Biochemist: Which surface of the target does the binder cover?

Structural biologist: A mostly helical face of an aconitase B HEAT-like domain-containing protein from Gammaproteobacteria, where leucines, isoleucines and tyrosines lie among acidic and polar side chains. A 94-residue minibinder lays two helices across it. Every structure and outcome here is computed, with no experimental confirmation.

Biochemist: The target sequence is MKTAYLTHIEQRAKDNLPPLVLNAQQTKSVVENLINGNDDDFYLDLLTHRIPWVDEAAYVKASFLTSVAKGEQTCNAISQEQATFLLGTMMGGYNITPLIELLDIDTTAQIACDALSKTLLIYEAYQSIVENQPITPSPSR

The starting binder is MSKIFFSFIIFVLKNFLPFLKKYQEMKEDGDDDEEFLEAFKDFEDFIEQAVDVLMKKAEKEPGGKELIDGIENYKKKGTVDSLEDFLEALEKFA

Here is the predicted structure of the unmutated complex.
Amino acid sequence: MKTAYLTHIEQRAKDNLPPLVLNAQQTKSVVENLINGNDDDFYLDLLTHRIPWVDEAAYVKASFLTSVAKGEQTCNAISQEQATFLLGTMMGGYNITPLIELLDIDTTAQIACDALSKTLLIYEAYQSIVENQPITPSPSR
Amino acid sequence: MSKIFFSFIIFVLKNFLPFLKKYQEMKEDGDDDEEFLEAFKDFEDFIEQAVDVLMKKAEKEPGGKELIDGIENYKKKGTVDSLEDFLEALEKFA
Repeated sequence: MKTAYLTHIEQRAKDNLPPLVLNAQQTKSVVENLINGNDDDFYLDLLTHRIPWVDEAAYVKASFLTSVAKGEQTCNAISQEQATFLLGTMMGGYNITPLIELLDIDTTAQIACDALSKTLLIYEAYQSIVENQPITPSPSR
Repeated sequence: MSKIFFSFIIFVLKNFLPFLKKYQEMKEDGDDDEEFLEAFKDFEDFIEQAVDVLMKKAEKEPGGKELIDGIENYKKKGTVDSLEDFLEALEKFA
């Protein structure tokens, strides 16, 4: 996968285009390589920056990060805390149930809470429309 | 279940109460506020996910029967009163 992707970047650059986002099968290959400890920096960069927010690829990313965050899957490149943080950076909604579940795990609870609190600020902005009140910071505990 | 988990769920439900109150008033009056309805739907989807996680955990706990009953009643009725009853059961359980 790495060689093919580097070739893809070069071909896109000839046309002044950014690389395409990964599809679901490519995302599964990234996950497999991270599990096996292959080229960790390269595949972590792809997982972090090149997965779309929607579709099956986003679901594959969220599912993998959830398994690492819960301690169900070991990955040298990604700690439980880092997996929880990366889940929190996702925008498409596949991370919500996993983050709520991670509130009940001591090592991930605060990171999950911080991530969910940022999501709730959007809803709290709409709260001011409902009640004409200032937005209150998210609770912690 | 941890204190952080319970505190978060309670906080979110309390913040959802005024949205549900306004939604019910708008339904009765026939109001059409697209901005509010869009925000309500997004918040309701979040609430559903939080409640589903809570339900699964409560099913595994001894003494969770009253909480589960409150959750099921809220899911069935979807009213402000049913949410307030659910919150009371949750605060007592936690």

If you try F5I and A50I together in the binder, what do you anticipate for binding?

Structural biologist: A predicted decline. In helix 1, I5 meets the target's L103 and D104, as F5 does. In helix 2, I50 settles against the target's I100, which alanine only grazes. Those contacts don't explain the loss, and neither substitution can be singled out. The starting design remains the parent, the one we build on.

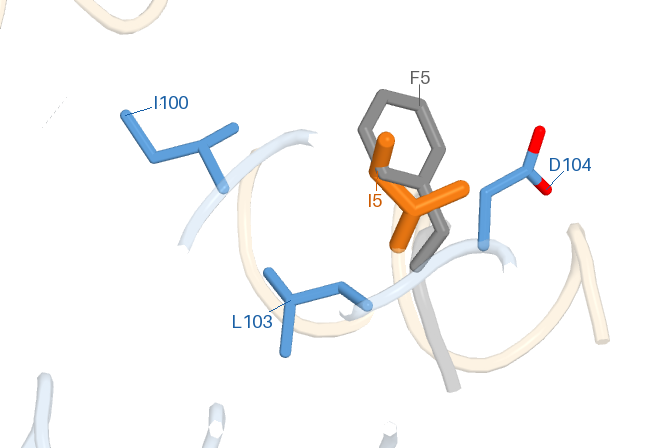
F5I beside the target's I100, L103 and D104, with the old side chain gray, the new one orange and target residues blue. Dashes in these pictures mark polar contacts in a single prediction; some don't hold up in repeat predictions, and the text doesn't count them.

Biochemist: Do A39F and K57I together compromise binding relative to the parent?

Structural biologist: Yes, severely, by prediction. In the parent's helix 2, A39 rests against the target's Y126 and K57 forms a salt bridge with the target's D104. Isoleucine cannot supply that charge, and phenylalanine may be too bulky, but this design cannot be placed reliably on the target, so both explanations are guesses.

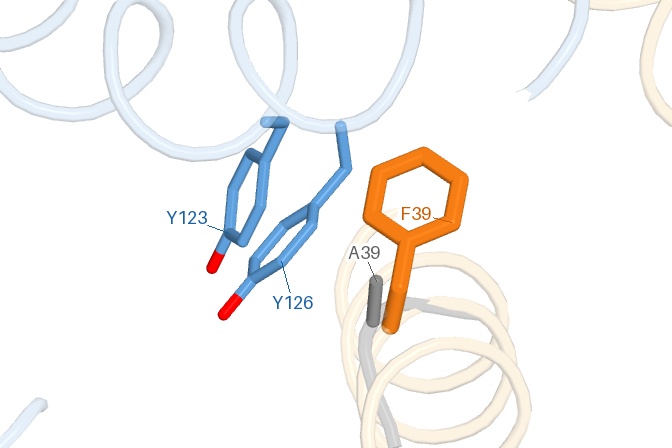
A39F near the target's Y123 and Y126, with the variant overlaid on the parent's pose.

Biochemist: I need a binder at least as good as the parent. Does K57A alone clear that bar?

Structural biologist: No, it is predicted to fall far short. Alanine loses the salt bridge to the target's D104 and finds no lasting contact in its place. The binder's A39 also loses the target's Y126. I infer that lysine's reach and positive charge help anchor the whole helix.

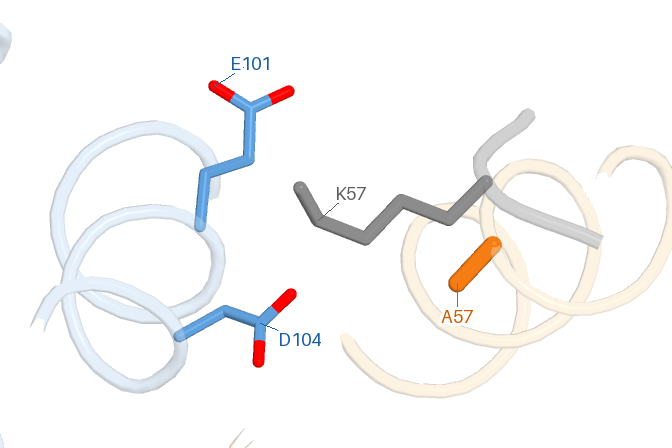
K57A near the target's E101 and D104.

Biochemist: Would you keep or drop a design with K22R and D29S?

Structural biologist: Keep it; predicted binding improves, so it becomes the parent. Both sit in helix 1. R22 lies against the target's V130 just as lysine does, and position 29 has no persistent target contact before or after. The contacts leave the gain unexplained, and the credit belongs to the pair.

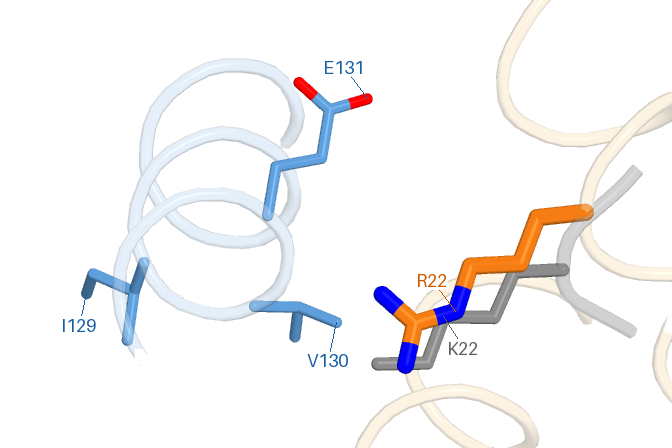
K22R beside the target's I129, V130 and E131.

Biochemist: What would you expect from F43L?

Structural biologist: Weaker predicted binding. From helix 2, F43 presses against the target's L120 and Y123, whereas leucine only brushes them. The binder shifts, and its V12, P18 and D42 lose their contacts with the target's L120, Q127 and Y123, respectively. The broad ring probably fills this space in a way that helps seat both helices.

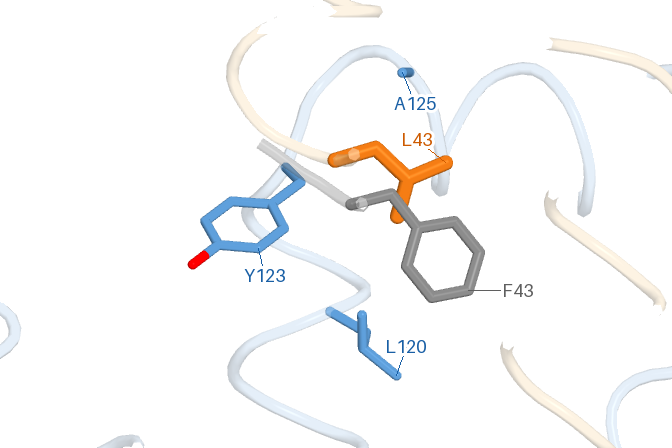
F43L near the target's L120, Y123 and A125.

Biochemist: Does N15L compromise binding?

Structural biologist: No, it is a predicted improvement, and we carry it forward. N15, in helix 1, hardly reaches the target's Q127, while leucine lies against the target's E124. The binder's I4 also gains the target's C113, although D42 loses its backbone hydrogen bond to the target's Y123. Even glutamate has a nonpolar stem, which a hydrophobic side chain may cover better than asparagine can.

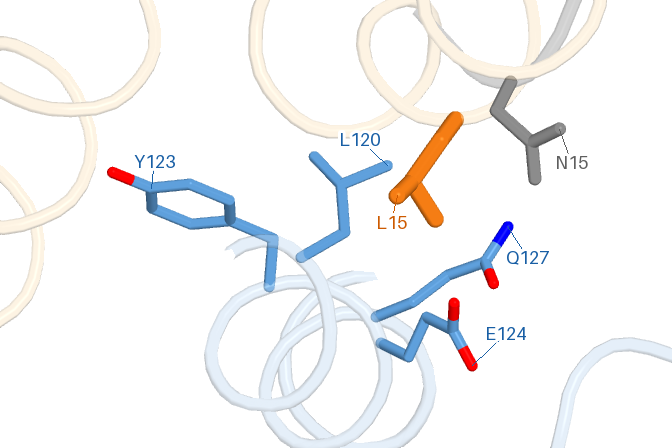
N15L among the target's L120, Y123, E124 and Q127.

Biochemist: Is a design with E35N and A39P at least as good as this parent?

Structural biologist: No, its predicted binding is far worse. Locally, little changes: position 35 still skims the target's Y126 and position 39 still rests on it. Across in helix 1, however, F11 and L15 lose the target's L120 and E124. Proline lacks the backbone NH that a helix needs and could distort helix 2, though E35N may contribute too.

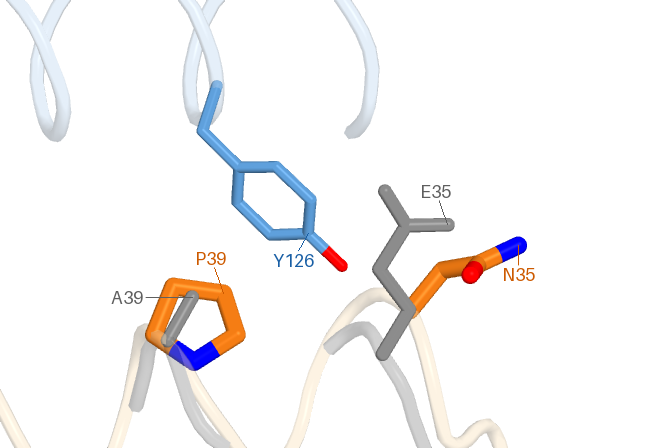
A39P and E35N beside the target's Y126.

Biochemist: Would you keep or drop K57H?

Structural biologist: Drop it; modelled binding suffers. Histidine still touches the target's D104, but a hydrogen bond replaces the salt bridge. The binder's K56 gains a salt bridge to the target's E101, while I4 loses the target's A109. Histidine is shorter than lysine and mostly neutral, so this result, like K57A, suggests that D104 favors a positive partner.

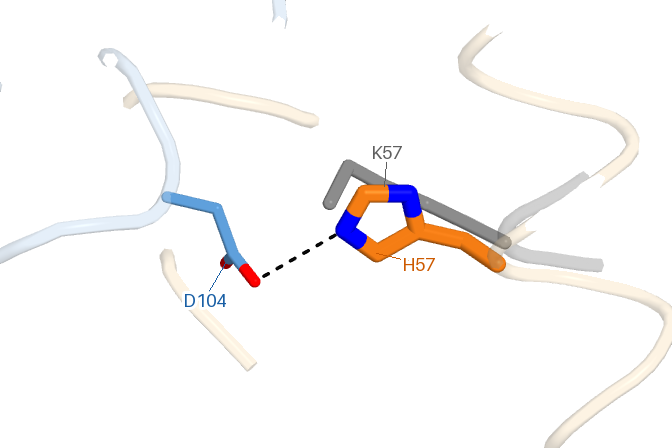
K57H beside the target's D104.

Biochemist: What outcome do you anticipate for A39V?

Structural biologist: A predicted improvement, making this the new parent. Alanine contacts only the target's Y126, while valine reaches Y123 as well. A little extra hydrophobic bulk seems to suit the space beside these rings. Elsewhere, the binder's R22 gains a hydrogen bond to the backbone of the target's Q133, and I4 loses the target's C113.

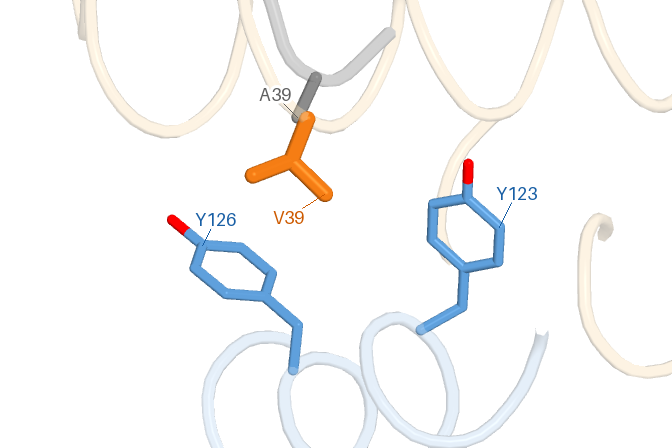
A39V beside the target's Y123 and Y126.

Biochemist: Do F5M and E25A together weaken binding?

Structural biologist: No, the design is predicted to match the parent, which we retain. M5 keeps the target's L103 and D104 and adds E101. Further along helix 1, alanine mostly gives up the contact E25 makes with the target's I135. The binder's S2 also loses its hydrogen bond to the backbone of the target's L103. Gains and losses may cancel, or each may matter little.

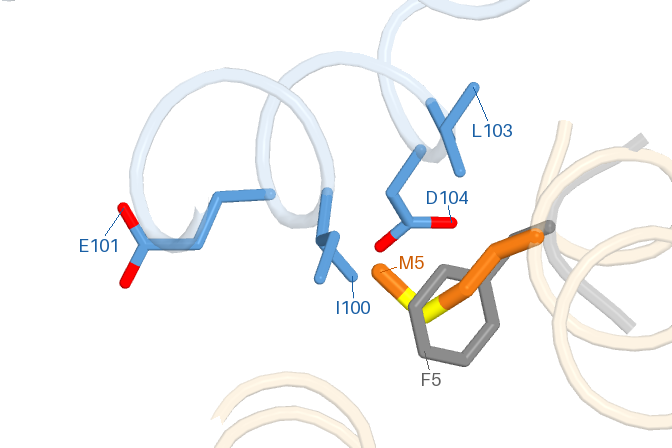
F5M near the target's I100, E101, L103 and D104.

Biochemist: Does D42G meet the standard the parent sets?

Structural biologist: Yes, it matches it in the prediction, so the parent stays. D42, in helix 2, leans against the target's Y123. Glycine has no side chain to offer but makes a backbone hydrogen bond to that tyrosine. The aspartate side chain therefore looks dispensable.

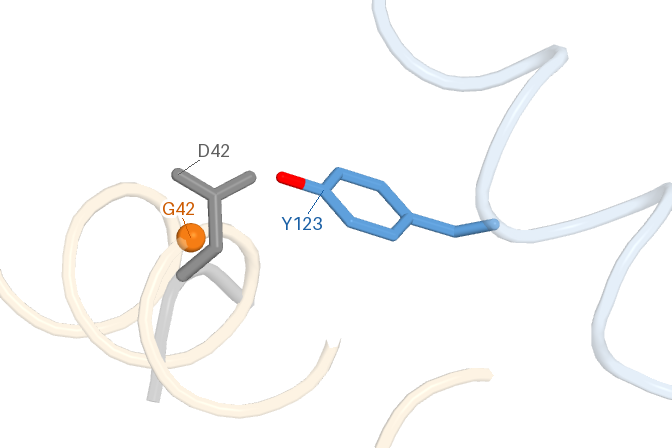
D42G beside the target's Y123.

Biochemist: Keep or drop L15M?

Structural biologist: Either way; predicted binding doesn't shift, and we stay with leucine. In this parent, L15 touches the target's E124 and Q127, whereas methionine touches Y123 and E124. Both outperforming or matching their parents suggests that the site welcomes a medium-sized hydrophobic side chain without demanding one exact shape.

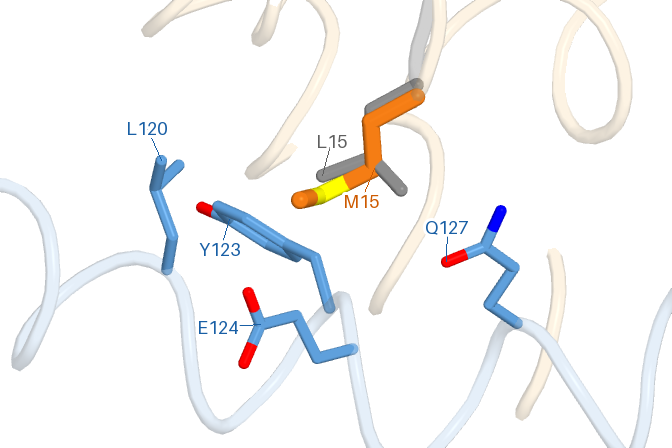
L15M among the target's L120, Y123, E124 and Q127.

Biochemist: What would F43A do to binding?

Structural biologist: The prediction is a decline. Alanine still contacts the target's Y123, but with far less surface than phenylalanine, and the binder's F19 loses the target's V130. With both leucine and alanine, contacts on the other helix suffer, which supports the idea that F43 helps position the binder.

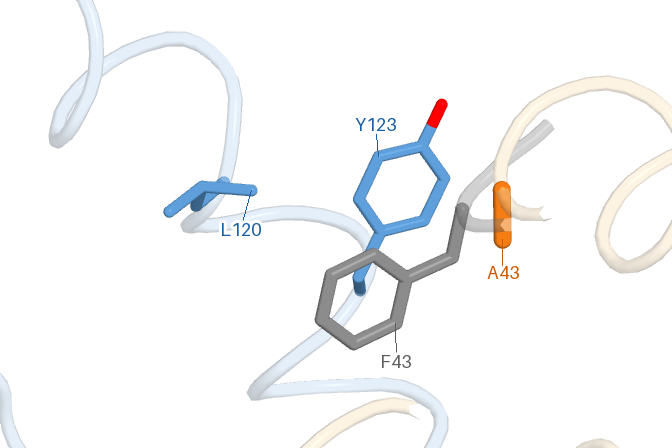
F43A near the target's L120 and Y123.

Biochemist: Does F8M compromise binding?

Structural biologist: No, computed binding is about level, and the parent stands. From helix 1, F8 covers the target's L103, L116 and L120. Methionine keeps L103 and trades the others for C113, while the binder's F5 loses the target's D104. This nonpolar patch apparently accepts a flexible hydrophobic chain in place of a ring.

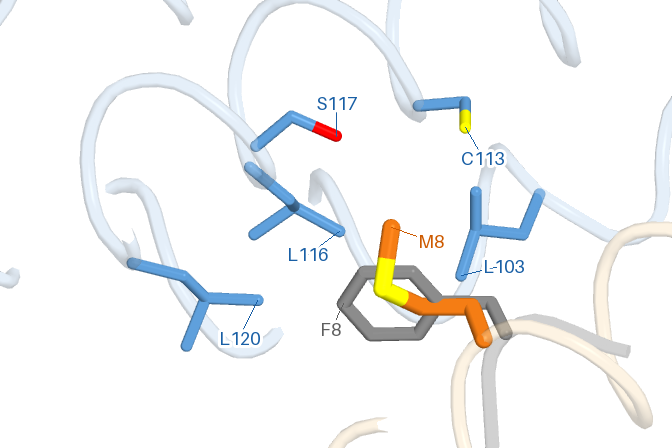
F8M among the target's L103, C113, L116, S117 and L120.

Biochemist: Is R22H at least as good as the parent?

Structural biologist: Yes, it is predicted to be about equal, so arginine stays. R22 now hydrogen-bonds to the backbone of the target's V130 and Q133, and lies along those residues and I135. Histidine keeps only the contacts with V130 and I135, and the binder's F5 loses the target's D104. Those hydrogen bonds seem to add little, perhaps because water competes for them at the interface's edge.

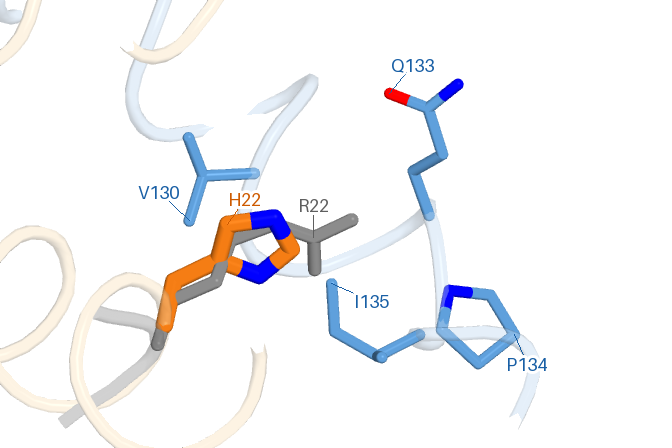
R22H near the target's V130, Q133, P134 and I135.

Biochemist: Would you keep or drop L37F?

Structural biologist: Either would do; modelled binding is essentially unchanged, and we leave the parent alone. Position 37 is in helix 2, but neither side chain makes sustained contact with the target, so the added ring presumably has nothing there to engage.

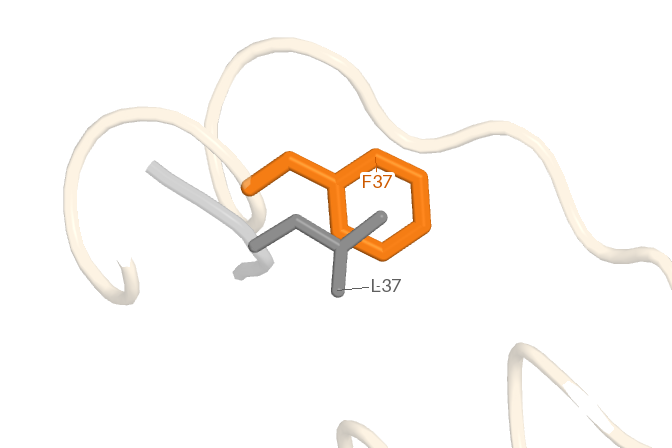
L37F, with no target residue close enough to be drawn.

Biochemist: What do you anticipate from F6L together with A50L?

Structural biologist: Essentially no predicted change, so neither is carried forward. Position 6, in helix 1, has no regular target contact with either side chain. L50 sits against the target's I100, which alanine only grazes. As in the design containing A50I, fuller contact there comes with no overall gain, though both designs carry a second substitution.

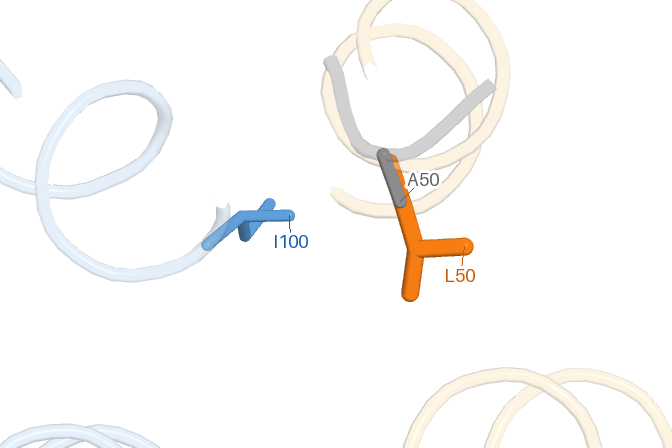
A50L beside the target's I100.

Biochemist: Which design comes out best overall?

Structural biologist: The one carrying N15L, K22R, D29S and A39V. It is predicted to bind far better than the starting design, with a confidently modelled interface.

Its sequence is MSKIFFSFIIFVLKLFLPFLKRYQEMKESGDDDEEFLEVFKDFEDFIEQAVDVLMKKAEKEPGGKELIDGIENYKKKGTVDSLEDFLEALEKFA

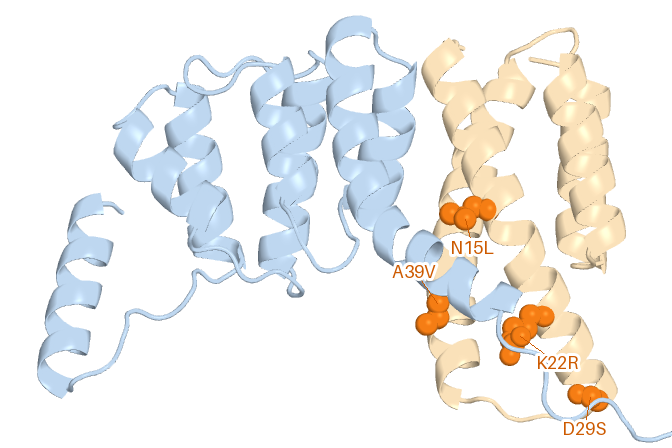
The final complex, with the target pale blue, the binder pale orange and side chains that differ from the start as orange spheres.

Biochemist: So what does this target want from a binder?

Structural biologist: The predictions favor a hydrophobic center with a charged anchor at one end. Keep lysine at binder position 57, opposite the target's D104, and phenylalanine at 43, against the target's Y123. Use valine at 39, beside the target's Y123 and Y126, and leucine or methionine at 15, over the target's E124. Phenylalanine or methionine serves at 8, on the target's leucine patch. Arginine or histidine suits 22, although arginine's advantage over lysine is never separated from D29S.

The binder's F19 and F46 also cover much of the hydrophobic surface, and Q49 hydrogen-bonds to the target's T97, but no design tests them. Positions 37 and 42 tolerate the changes tried.

The predictions argue against removing the charge at 57 or shrinking the side chain at 43. Be wary also of proline or a large ring at 39 and of isoleucine at 5 or 50, though that evidence comes only from paired substitutions.